# Side-chain substitutions in a minibinder against a Pedobacter PKD domain-containing protein

The target is a PKD domain-containing protein from Pedobacter.

Target sequence: MKRQLALLILITCSFLACKKETPEVKPEFRTKKTAYYLLEPVEFMNISAEGNYVWDFGDKTSSKEANPTHTYTRPGTYTVTLTLNGQKTEVKTIIVYATLSSYLVVNDTGFDGLDVMAFYTDINGRVTDSLKLGNLAALSKSDTVFTSATIIRLRGIQMGKRTLTEYPLIRNTHNVLSMQ

Starting binder sequence: SPEIKKLIKELEAELEKLQGRAKAYQKEAIAVARGEEGLSEEEAKKKIQALMIKQRAVNIQATKVQMKLYKAKKQL

This is the structural model for those sequences.
Amino acid sequence: MKRQLALLILITCSFLACKKETPEVKPEFRTKKTAYYLLEPVEFMNISAEGNYVWDFGDKTSSKEANPTHTYTRPGTYTVTLTLNGQKTEVKTIIVYATLSSYLVVNDTGFDGLDVMAFYTDINGRVTDSLKLGNLAALSKSDTVFTSATIIRLRGIQMGKRTLTEYPLIRNTHNVLSMQ
Amino acid sequence: SPEIKKLIKELEAELEKLQGRAKAYQKEAIAVARGEEGLSEEEAKKKIQALMIKQRAVNIQATKVQMKLYKAKKQL
């Protein structure tokens, strides 16, 4: 009697203790945001259990660090996969936008700027594209222009002289370029 | 008039000084943008912003001198 009741209680306790709350050995990670600009570092915060980590950043690069920082060199949508102990994965999407800046040119001089052109340059000073801004009357300003360039050269003619001036463009900012 | 010629010379010297300052701010801003000062990205952004504000302020001052110079030269 008592042994059969104790056995029944043990079996019943086993069935009642059969919870769905089994530990899921799944990697988990976070990022500060899901969208980034080109060349902006992405910090991956690993909140997984300890183990062997493999990151696939979706750009044909990888890491075995616990908390890597990664920089994407091309715009796009990347599938990031964290693998724990070669078996369980967590997958998230990171969107990387091309860097865009805006600028306008102000003619702060008292003289007309004729045939104003912007030449877009890379970090090494090589011209990669150009844009005609036209004539900028004294004390006037151009329309707003959008570009991914980080340096431009502004060419114009003022008082019969050609001018050429380099300007930096701060990423993700509206830049006001004062003619000189 | 010798008085107008003296004024023109003084305005030309002032203009050259102001234009030199504006060019110096511009050149420094480009050097920072190219990473020549070894600043972090955040430090470089703040410094470029400050330099470009100063450059524009000096350009506006130079334009006031240019207008005075233009007016004085028309009196010769």

All structures and binding outcomes described here come from computation, not from measurement.

## 1. Q26N

Gln26, in the binder's first helix, lies against the target's Thr165 and Tyr167 and hydrogen-bonds to the Glu166 backbone. With Q26N, the variant is a better predicted binder and becomes the working design. Asn26 gives up the packing but keeps the backbone bond and gains one to target Gln180, which binder Gln55 releases. The shorter amide may suit this polar arrangement.

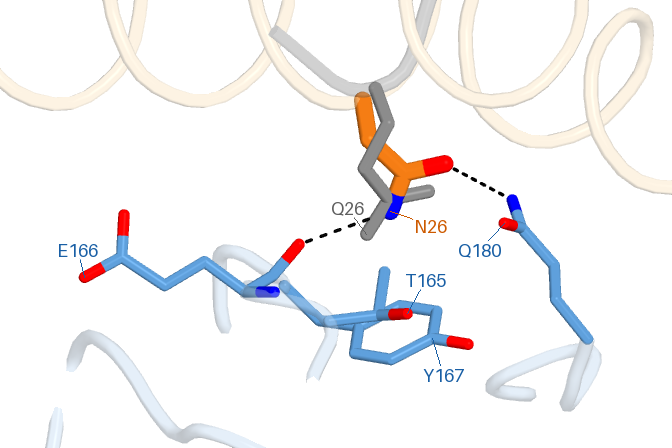
Q26N beside target Thr165, Glu166, Tyr167 and Gln180, with the old side chain gray, the new one orange and target residues blue. In every panel, a dashed line is a polar contact in that particular model; a bond that most other predictions lack is treated as absent in the text.

## 2. I30A, R34Y and M67D

Binder Ile30 covers target Ile151, Glu166, Tyr167 and Pro168, while Arg34 touches Ile151 and forms a salt bridge with Glu166. Met67, in the second helix, rests on target Gly110. Together, I30A, R34Y and M67D come out far behind in the prediction, with no reliable placement on the target. Lost hydrophobic bulk and a lost charge pair could both contribute.

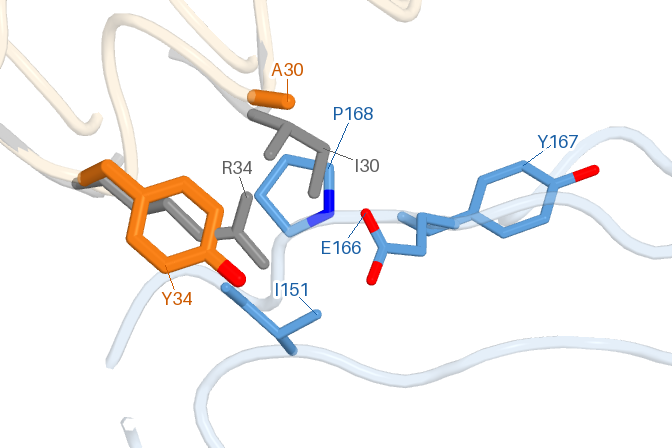
I30A and R34Y laid onto the earlier pose, with target Ile151, Glu166, Tyr167 and Pro168.

## 3. A29M and Q55R

A29M enlarges a first-helix residue touching target Pro168, and Q55R replaces a second-helix residue bonded to the backbone of target Ser178. The pair is predicted to weaken binding greatly. No dependable complex emerges, so contacts cannot show whether either substitution, or their combination in this background, is responsible.

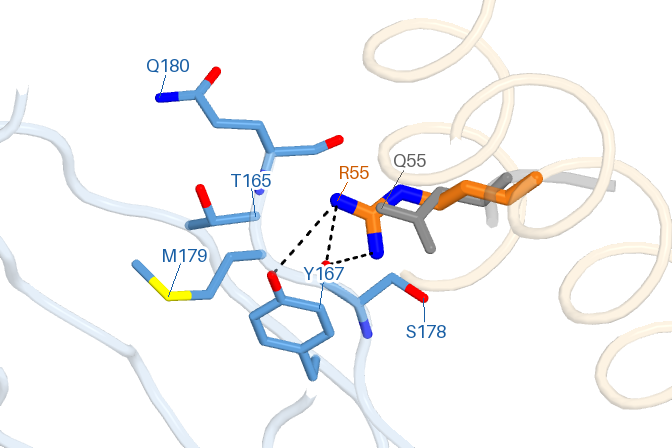
Q55R with target Thr165, Tyr167, Ser178, Met179 and Gln180.

## 4. K23R, I48E and M67A

Binder Lys23 grazes target Gln180, Ile48 sits against Pro168 and Ile170, and Met67 meets Gly110. The variant carrying K23R, I48E and M67A is a much poorer predicted binder. Arg23 remains peripheral, Glu48 retains only Ile170, and Ala67 makes no lasting contact. Placing a carboxylate against nonpolar residues is plausibly costly, although shortening residue 67 may also matter.

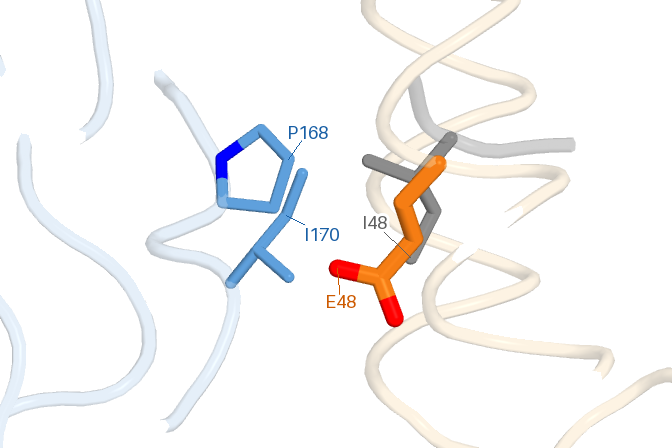
I48E beside target Pro168 and Ile170.

## 5. N26Q, Q55R and T63G

N26Q restores glutamine where asparagine bonds to target Glu166 and Gln180. Q55R alters the contact with the Ser178 backbone, and T63G removes a side chain that touches Asp108 and Thr109 and bonds to the Asp108 backbone. This variant comes out ahead in the prediction, and all three substitutions enter the working design.

Arg55 lies along target Tyr167 and bonds to the Ser178 and Gln180 backbones. Gln26 contacts Thr165 and the Glu166 backbone, Gly63 only brushes its loop, and Met67 gains target Phe111. Arginine's reach and hydrogen-bond donors may help, but its contribution is not isolated, and it was also present in the unsuccessful variant 3.

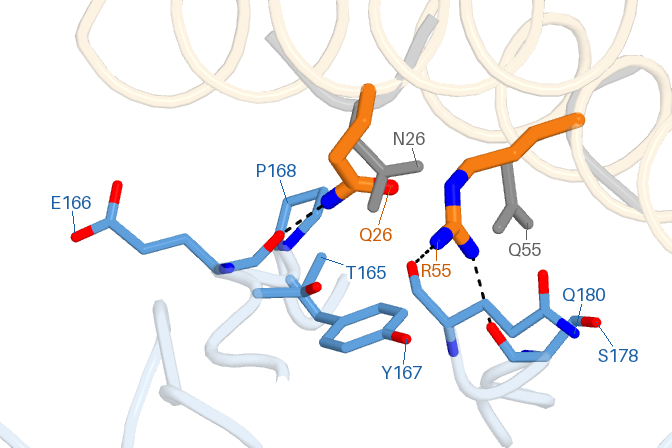
N26Q and Q55R with target Thr165, Glu166, Tyr167, Pro168, Ser178 and Gln180.

## 6. I30F

I30F puts an aromatic ring where the binder's isoleucine covers target Ile151, Glu166, Tyr167 and Pro168. The prediction places this variant far behind the working design. Phe30 touches the same residues, but Gln26 loses Thr165, and Arg34 loses both Ile151 and its salt bridge to Glu166. In these surroundings, the ring may shift the first helix without compensating contacts.

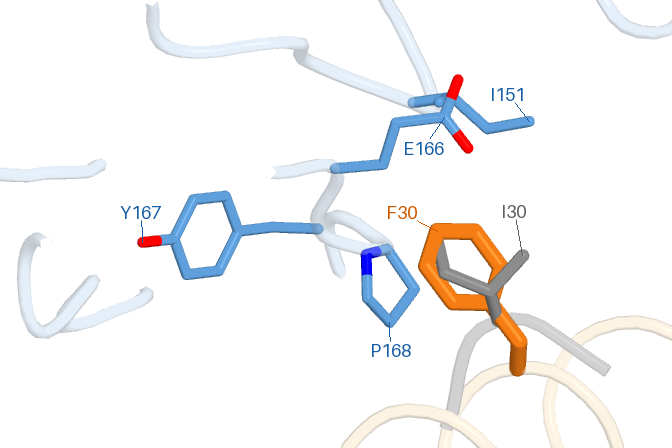
I30F against target Ile151, Glu166, Tyr167 and Pro168.

## 7. A29V

Binder Ala29 now makes only glancing contact with target Pro168. Substituting valine, A29V, is predicted to weaken binding sharply. Val29 and Ala33 both settle against Pro168, but Ile30 loses Ile151 and Tyr167, and Arg34 loses Ile151. Branching close to the backbone may tilt the helix away from its other partners.

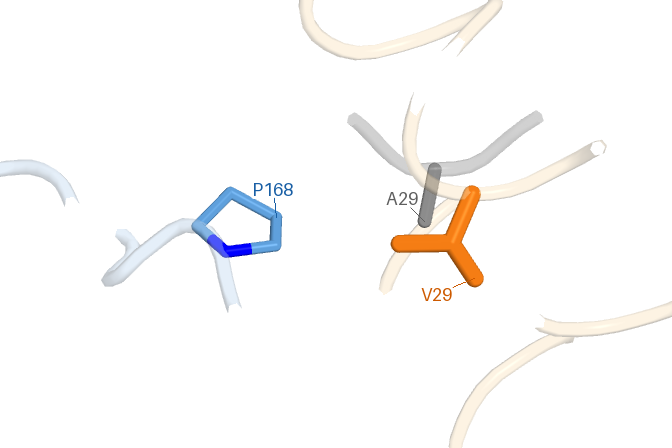
A29V beside target Pro168.

## 8. A29I and K45T

A29I enlarges the same alanine near Pro168, while K45T shortens a second-helix lysine resting on target Ile170. The result is a far poorer predicted binder whose position on the target is uncertain. Both new residues are β-branched, which helices generally accommodate less readily, but their effects cannot be separated.

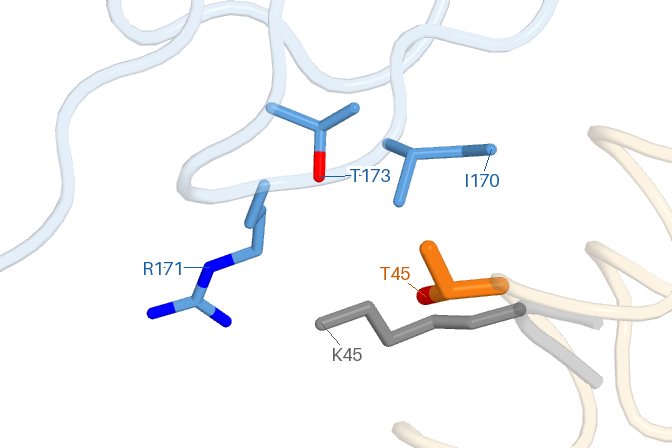
K45T laid onto the earlier pose, with target Ile170, Arg171 and Thr173.

## 9. Q49V, M52E and R56Q

In the second helix, Gln49 touches target Ile170, and Met52 touches Tyr167 and Pro168. Arg56 lies against Val106, Asp108 and Ser178, forming a salt bridge with Asp108. Combining Q49V, M52E and R56Q leaves the variant far behind in the prediction, without a credible binding arrangement. Burying a charge at position 52 and removing the salt bridge are both plausible causes.

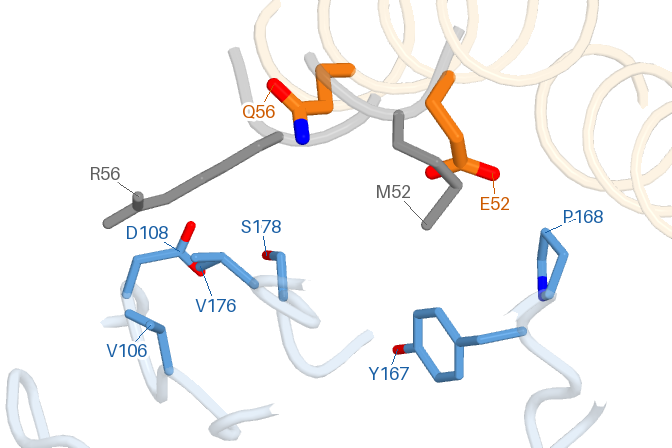
R56Q and M52E with target Val106, Asp108, Tyr167, Pro168, Val176 and Ser178.

## 10. A29M and I30F

A29M and I30F jointly replace the alanine skimming target Pro168 and the isoleucine covering Ile151 and Glu166 to Pro168. The pair is predicted to strengthen binding, and the working design takes both.

Met29 lies on Tyr167 and Pro168, and Phe30 keeps the isoleucine's partners. Binder Ala33 gains Pro168, while Met52 reaches Asn175 and Leu177. Gln26 loses its Thr165 contact and Glu166 bond, and Arg34 leaves Ile151. Since I30F alone fared much worse in the same background, Met29 makes the difference here, perhaps by filling space beside the ring with a flexible chain. Variant 3 cautions against assuming that methionine helps in every setting.

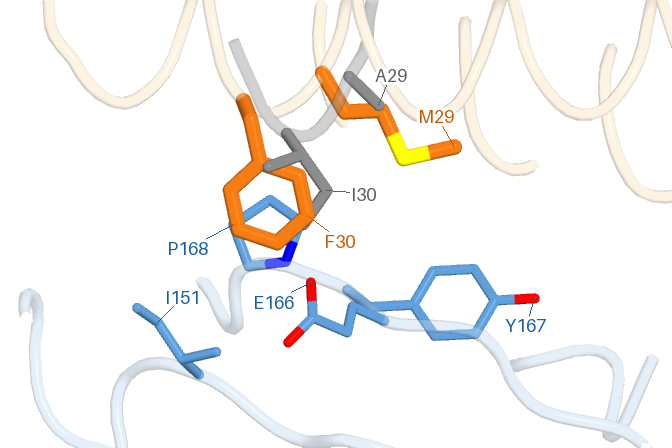
I30F and A29M with target Ile151, Glu166, Tyr167 and Pro168.

## 11. Q26N

Binder Gln26 now sits only loosely against target Thr165 and Glu166. Repeating Q26N leaves predicted binding essentially unchanged, and glutamine stays. Asn26 bonds to the Glu166 backbone, but the Arg55–Thr165 and Asn59–Ser178 binder–target hydrogen bonds disappear, as does the packing of Arg56 on Asp108. Gains and losses may cancel, suggesting that asparagine's earlier advantage depended on its neighbours.

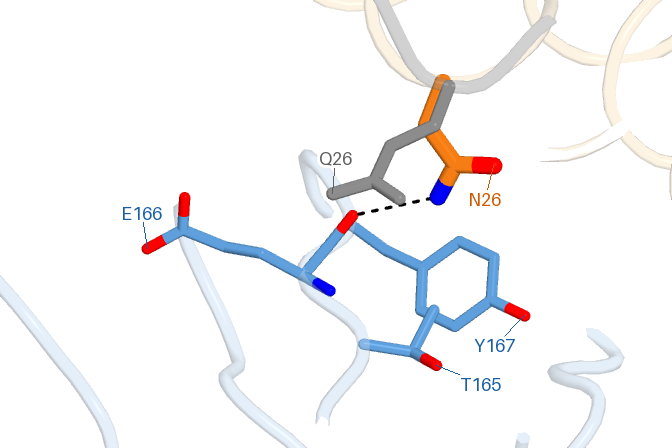
Q26N beside target Thr165, Glu166 and Tyr167.

## 12. M29L

M29L exchanges the binder methionine on target Tyr167 and Pro168 for a branched residue of similar size. The variant is a poorer predicted binder. Leu29 keeps both partners, and Gln26 and Arg55 gain bonds to the Glu166 backbone. However, Arg55 loses its bonds to Thr165 and Tyr167, and Met52 loses Asn175. Shape, beyond hydrophobicity alone, appears to matter here.

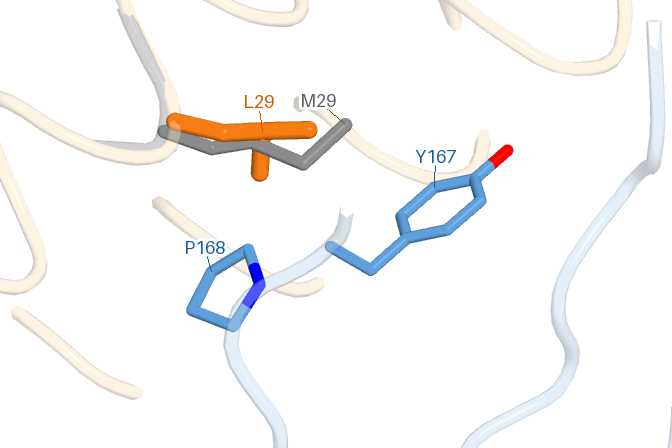
M29L against target Tyr167 and Pro168.

## 13. E41V and R55I

Binder Glu41 forms a salt bridge with target Arg171. Arg55 lies on Tyr167 and hydrogen-bonds to it, to Thr165 and to the Gln180 backbone. E41V with R55I is predicted to weaken binding severely, and no trustworthy complex is obtained. Neither aliphatic side chain can supply these polar interactions, so either loss may contribute.

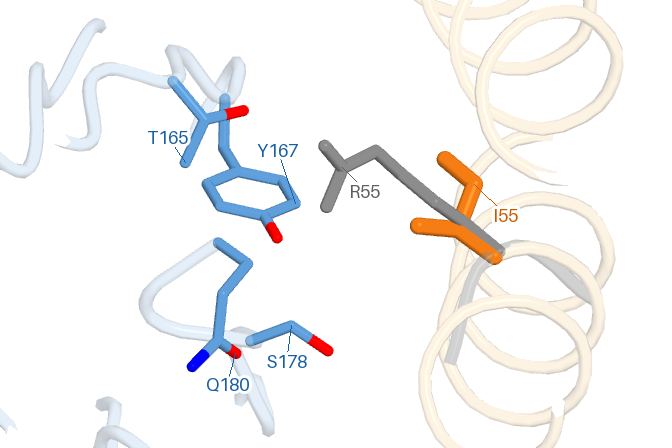
R55I laid onto the earlier pose, with target Thr165, Tyr167, Ser178 and Gln180.

## 14. R55Y

R55Y alone replaces the binder arginine linking target Thr165, Tyr167 and Gln180. This variant comes out far behind in the prediction and cannot be placed with confidence. A rigid ring with a single hydroxyl probably cannot span the groups reached by arginine's flexible chain and guanidinium.

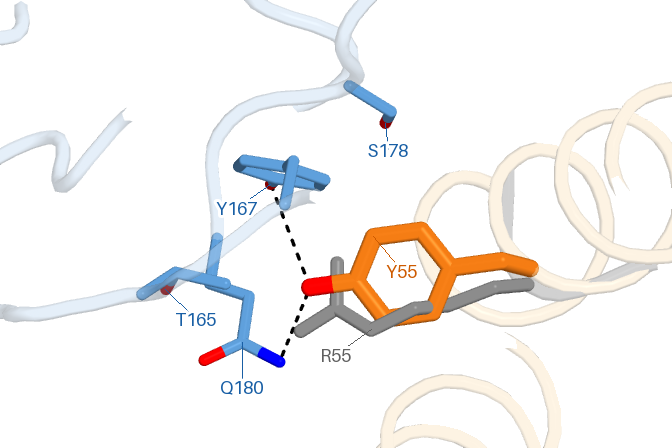
R55Y with target Thr165, Tyr167, Ser178 and Gln180.

## 15. M29K, E41F and K45E

Binder Met29 contacts target Tyr167 and Pro168, Glu41 pairs with Arg171, and Lys45 rests on Ile170 and Thr173. M29K, E41F and K45E together yield a much poorer predicted binder, with no well-defined docking. Charge in a nonpolar contact, a missing salt bridge and a shorter, acidic residue 45 are all possible explanations.

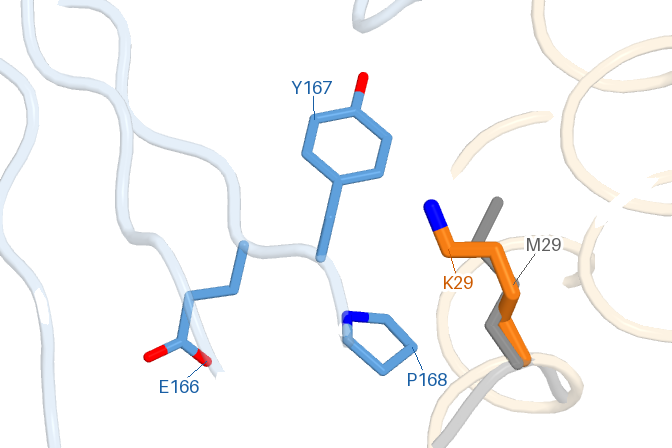
M29K laid onto the earlier pose, with target Glu166, Tyr167 and Pro168.

## 16. M52L

Binder Met52 fits against target Tyr167, Asn175 and Leu177. Although chemically conservative, M52L is predicted to weaken binding greatly. The modelled placement becomes unreliable, so no new contacts can be assigned. The site may need methionine's reach and unbranched shape.

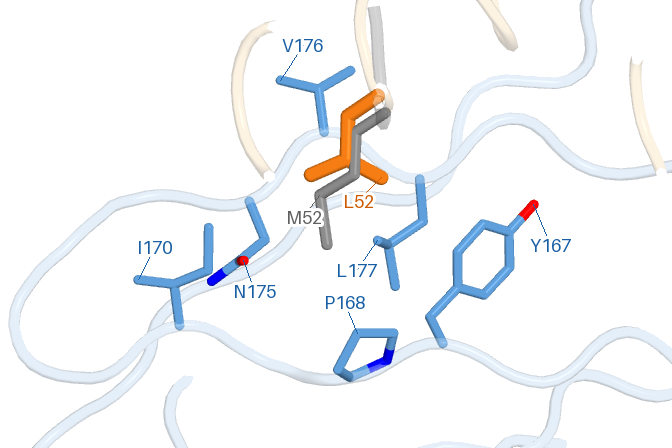
M52L with target Tyr167, Pro168, Ile170, Asn175, Val176 and Leu177.

## 17. K45I

K45I replaces the binder lysine lying across target Ile170 and Thr173. In the prediction, the variant falls far behind. Ile45 keeps Ile170 but loses Thr173, while Gln26 gains a bond to the Glu166 backbone. Lysine's length or charge may matter, although these modest contact changes do not explain so large a decline.

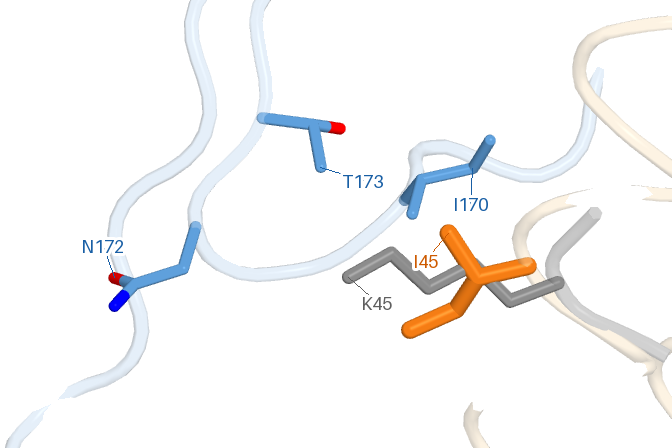
K45I beside target Ile170, Asn172 and Thr173.

## 18. The resulting design and the target's preferences

The best design is variant 10, which carries A29M, I30F, Q55R and T63G. It is a far better predicted binder than the starting design, and its interface is modelled with confidence.

Final binder sequence: SPEIKKLIKELEAELEKLQGRAKAYQKEMFAVARGEEGLSEEEAKKKIQALMIKRRAVNIQAGKVQMKLYKAKKQL

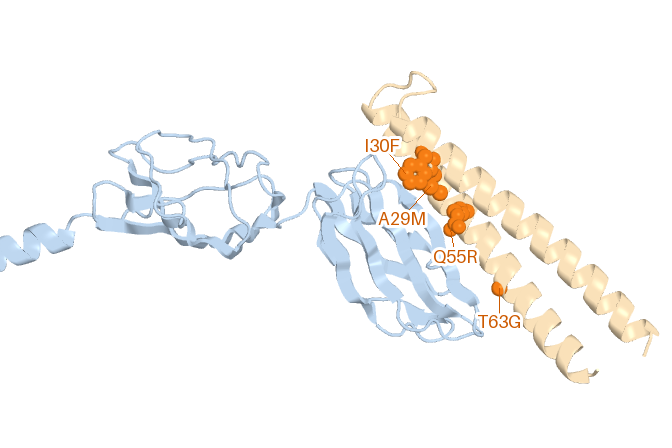
The whole final complex, with the target pale blue, the binder pale orange and side chains that differ from the start as orange spheres.

The predictions favor close nonpolar packing around the target strand bearing Tyr167 and Pro168. Binder Met29 and Phe30 work as a pair there, with Phe30 extending to Ile151 and Ala33 touching Pro168. Met52 links Tyr167 to Asn175 and Leu177. At positions 29 and 52, flexible methionine is preferred to leucine. Beside target Ile170, the predictions favor retaining nonpolar Ile48 and the long chain of Lys45.

Polar contacts surround this patch. Position 55 favors a long hydrogen-bond donor, arginine, reaching target Thr165, Tyr167 and the Gln180 backbone. Binder Glu41 and Arg56 complement target Arg171 and Asp108, and Asn59 bonds to Ser178, although none of these is tested alone. Further along the helix, binder Ile60 touches Asp108, and Gln66, Met67 and Tyr70 gather around target Phe111. Position 26 accepts either amide in the final background, and position 63 tolerates glycine.

The predictions argue against β-branched residues at positions 29 and 45, tyrosine at 55, and phenylalanine at 30 beside alanine at 29. Less directly, because the evidence comes from combined substitutions, they also disfavor removing the salt bridges or placing charges in the nonpolar contacts at positions 29, 48 and 52.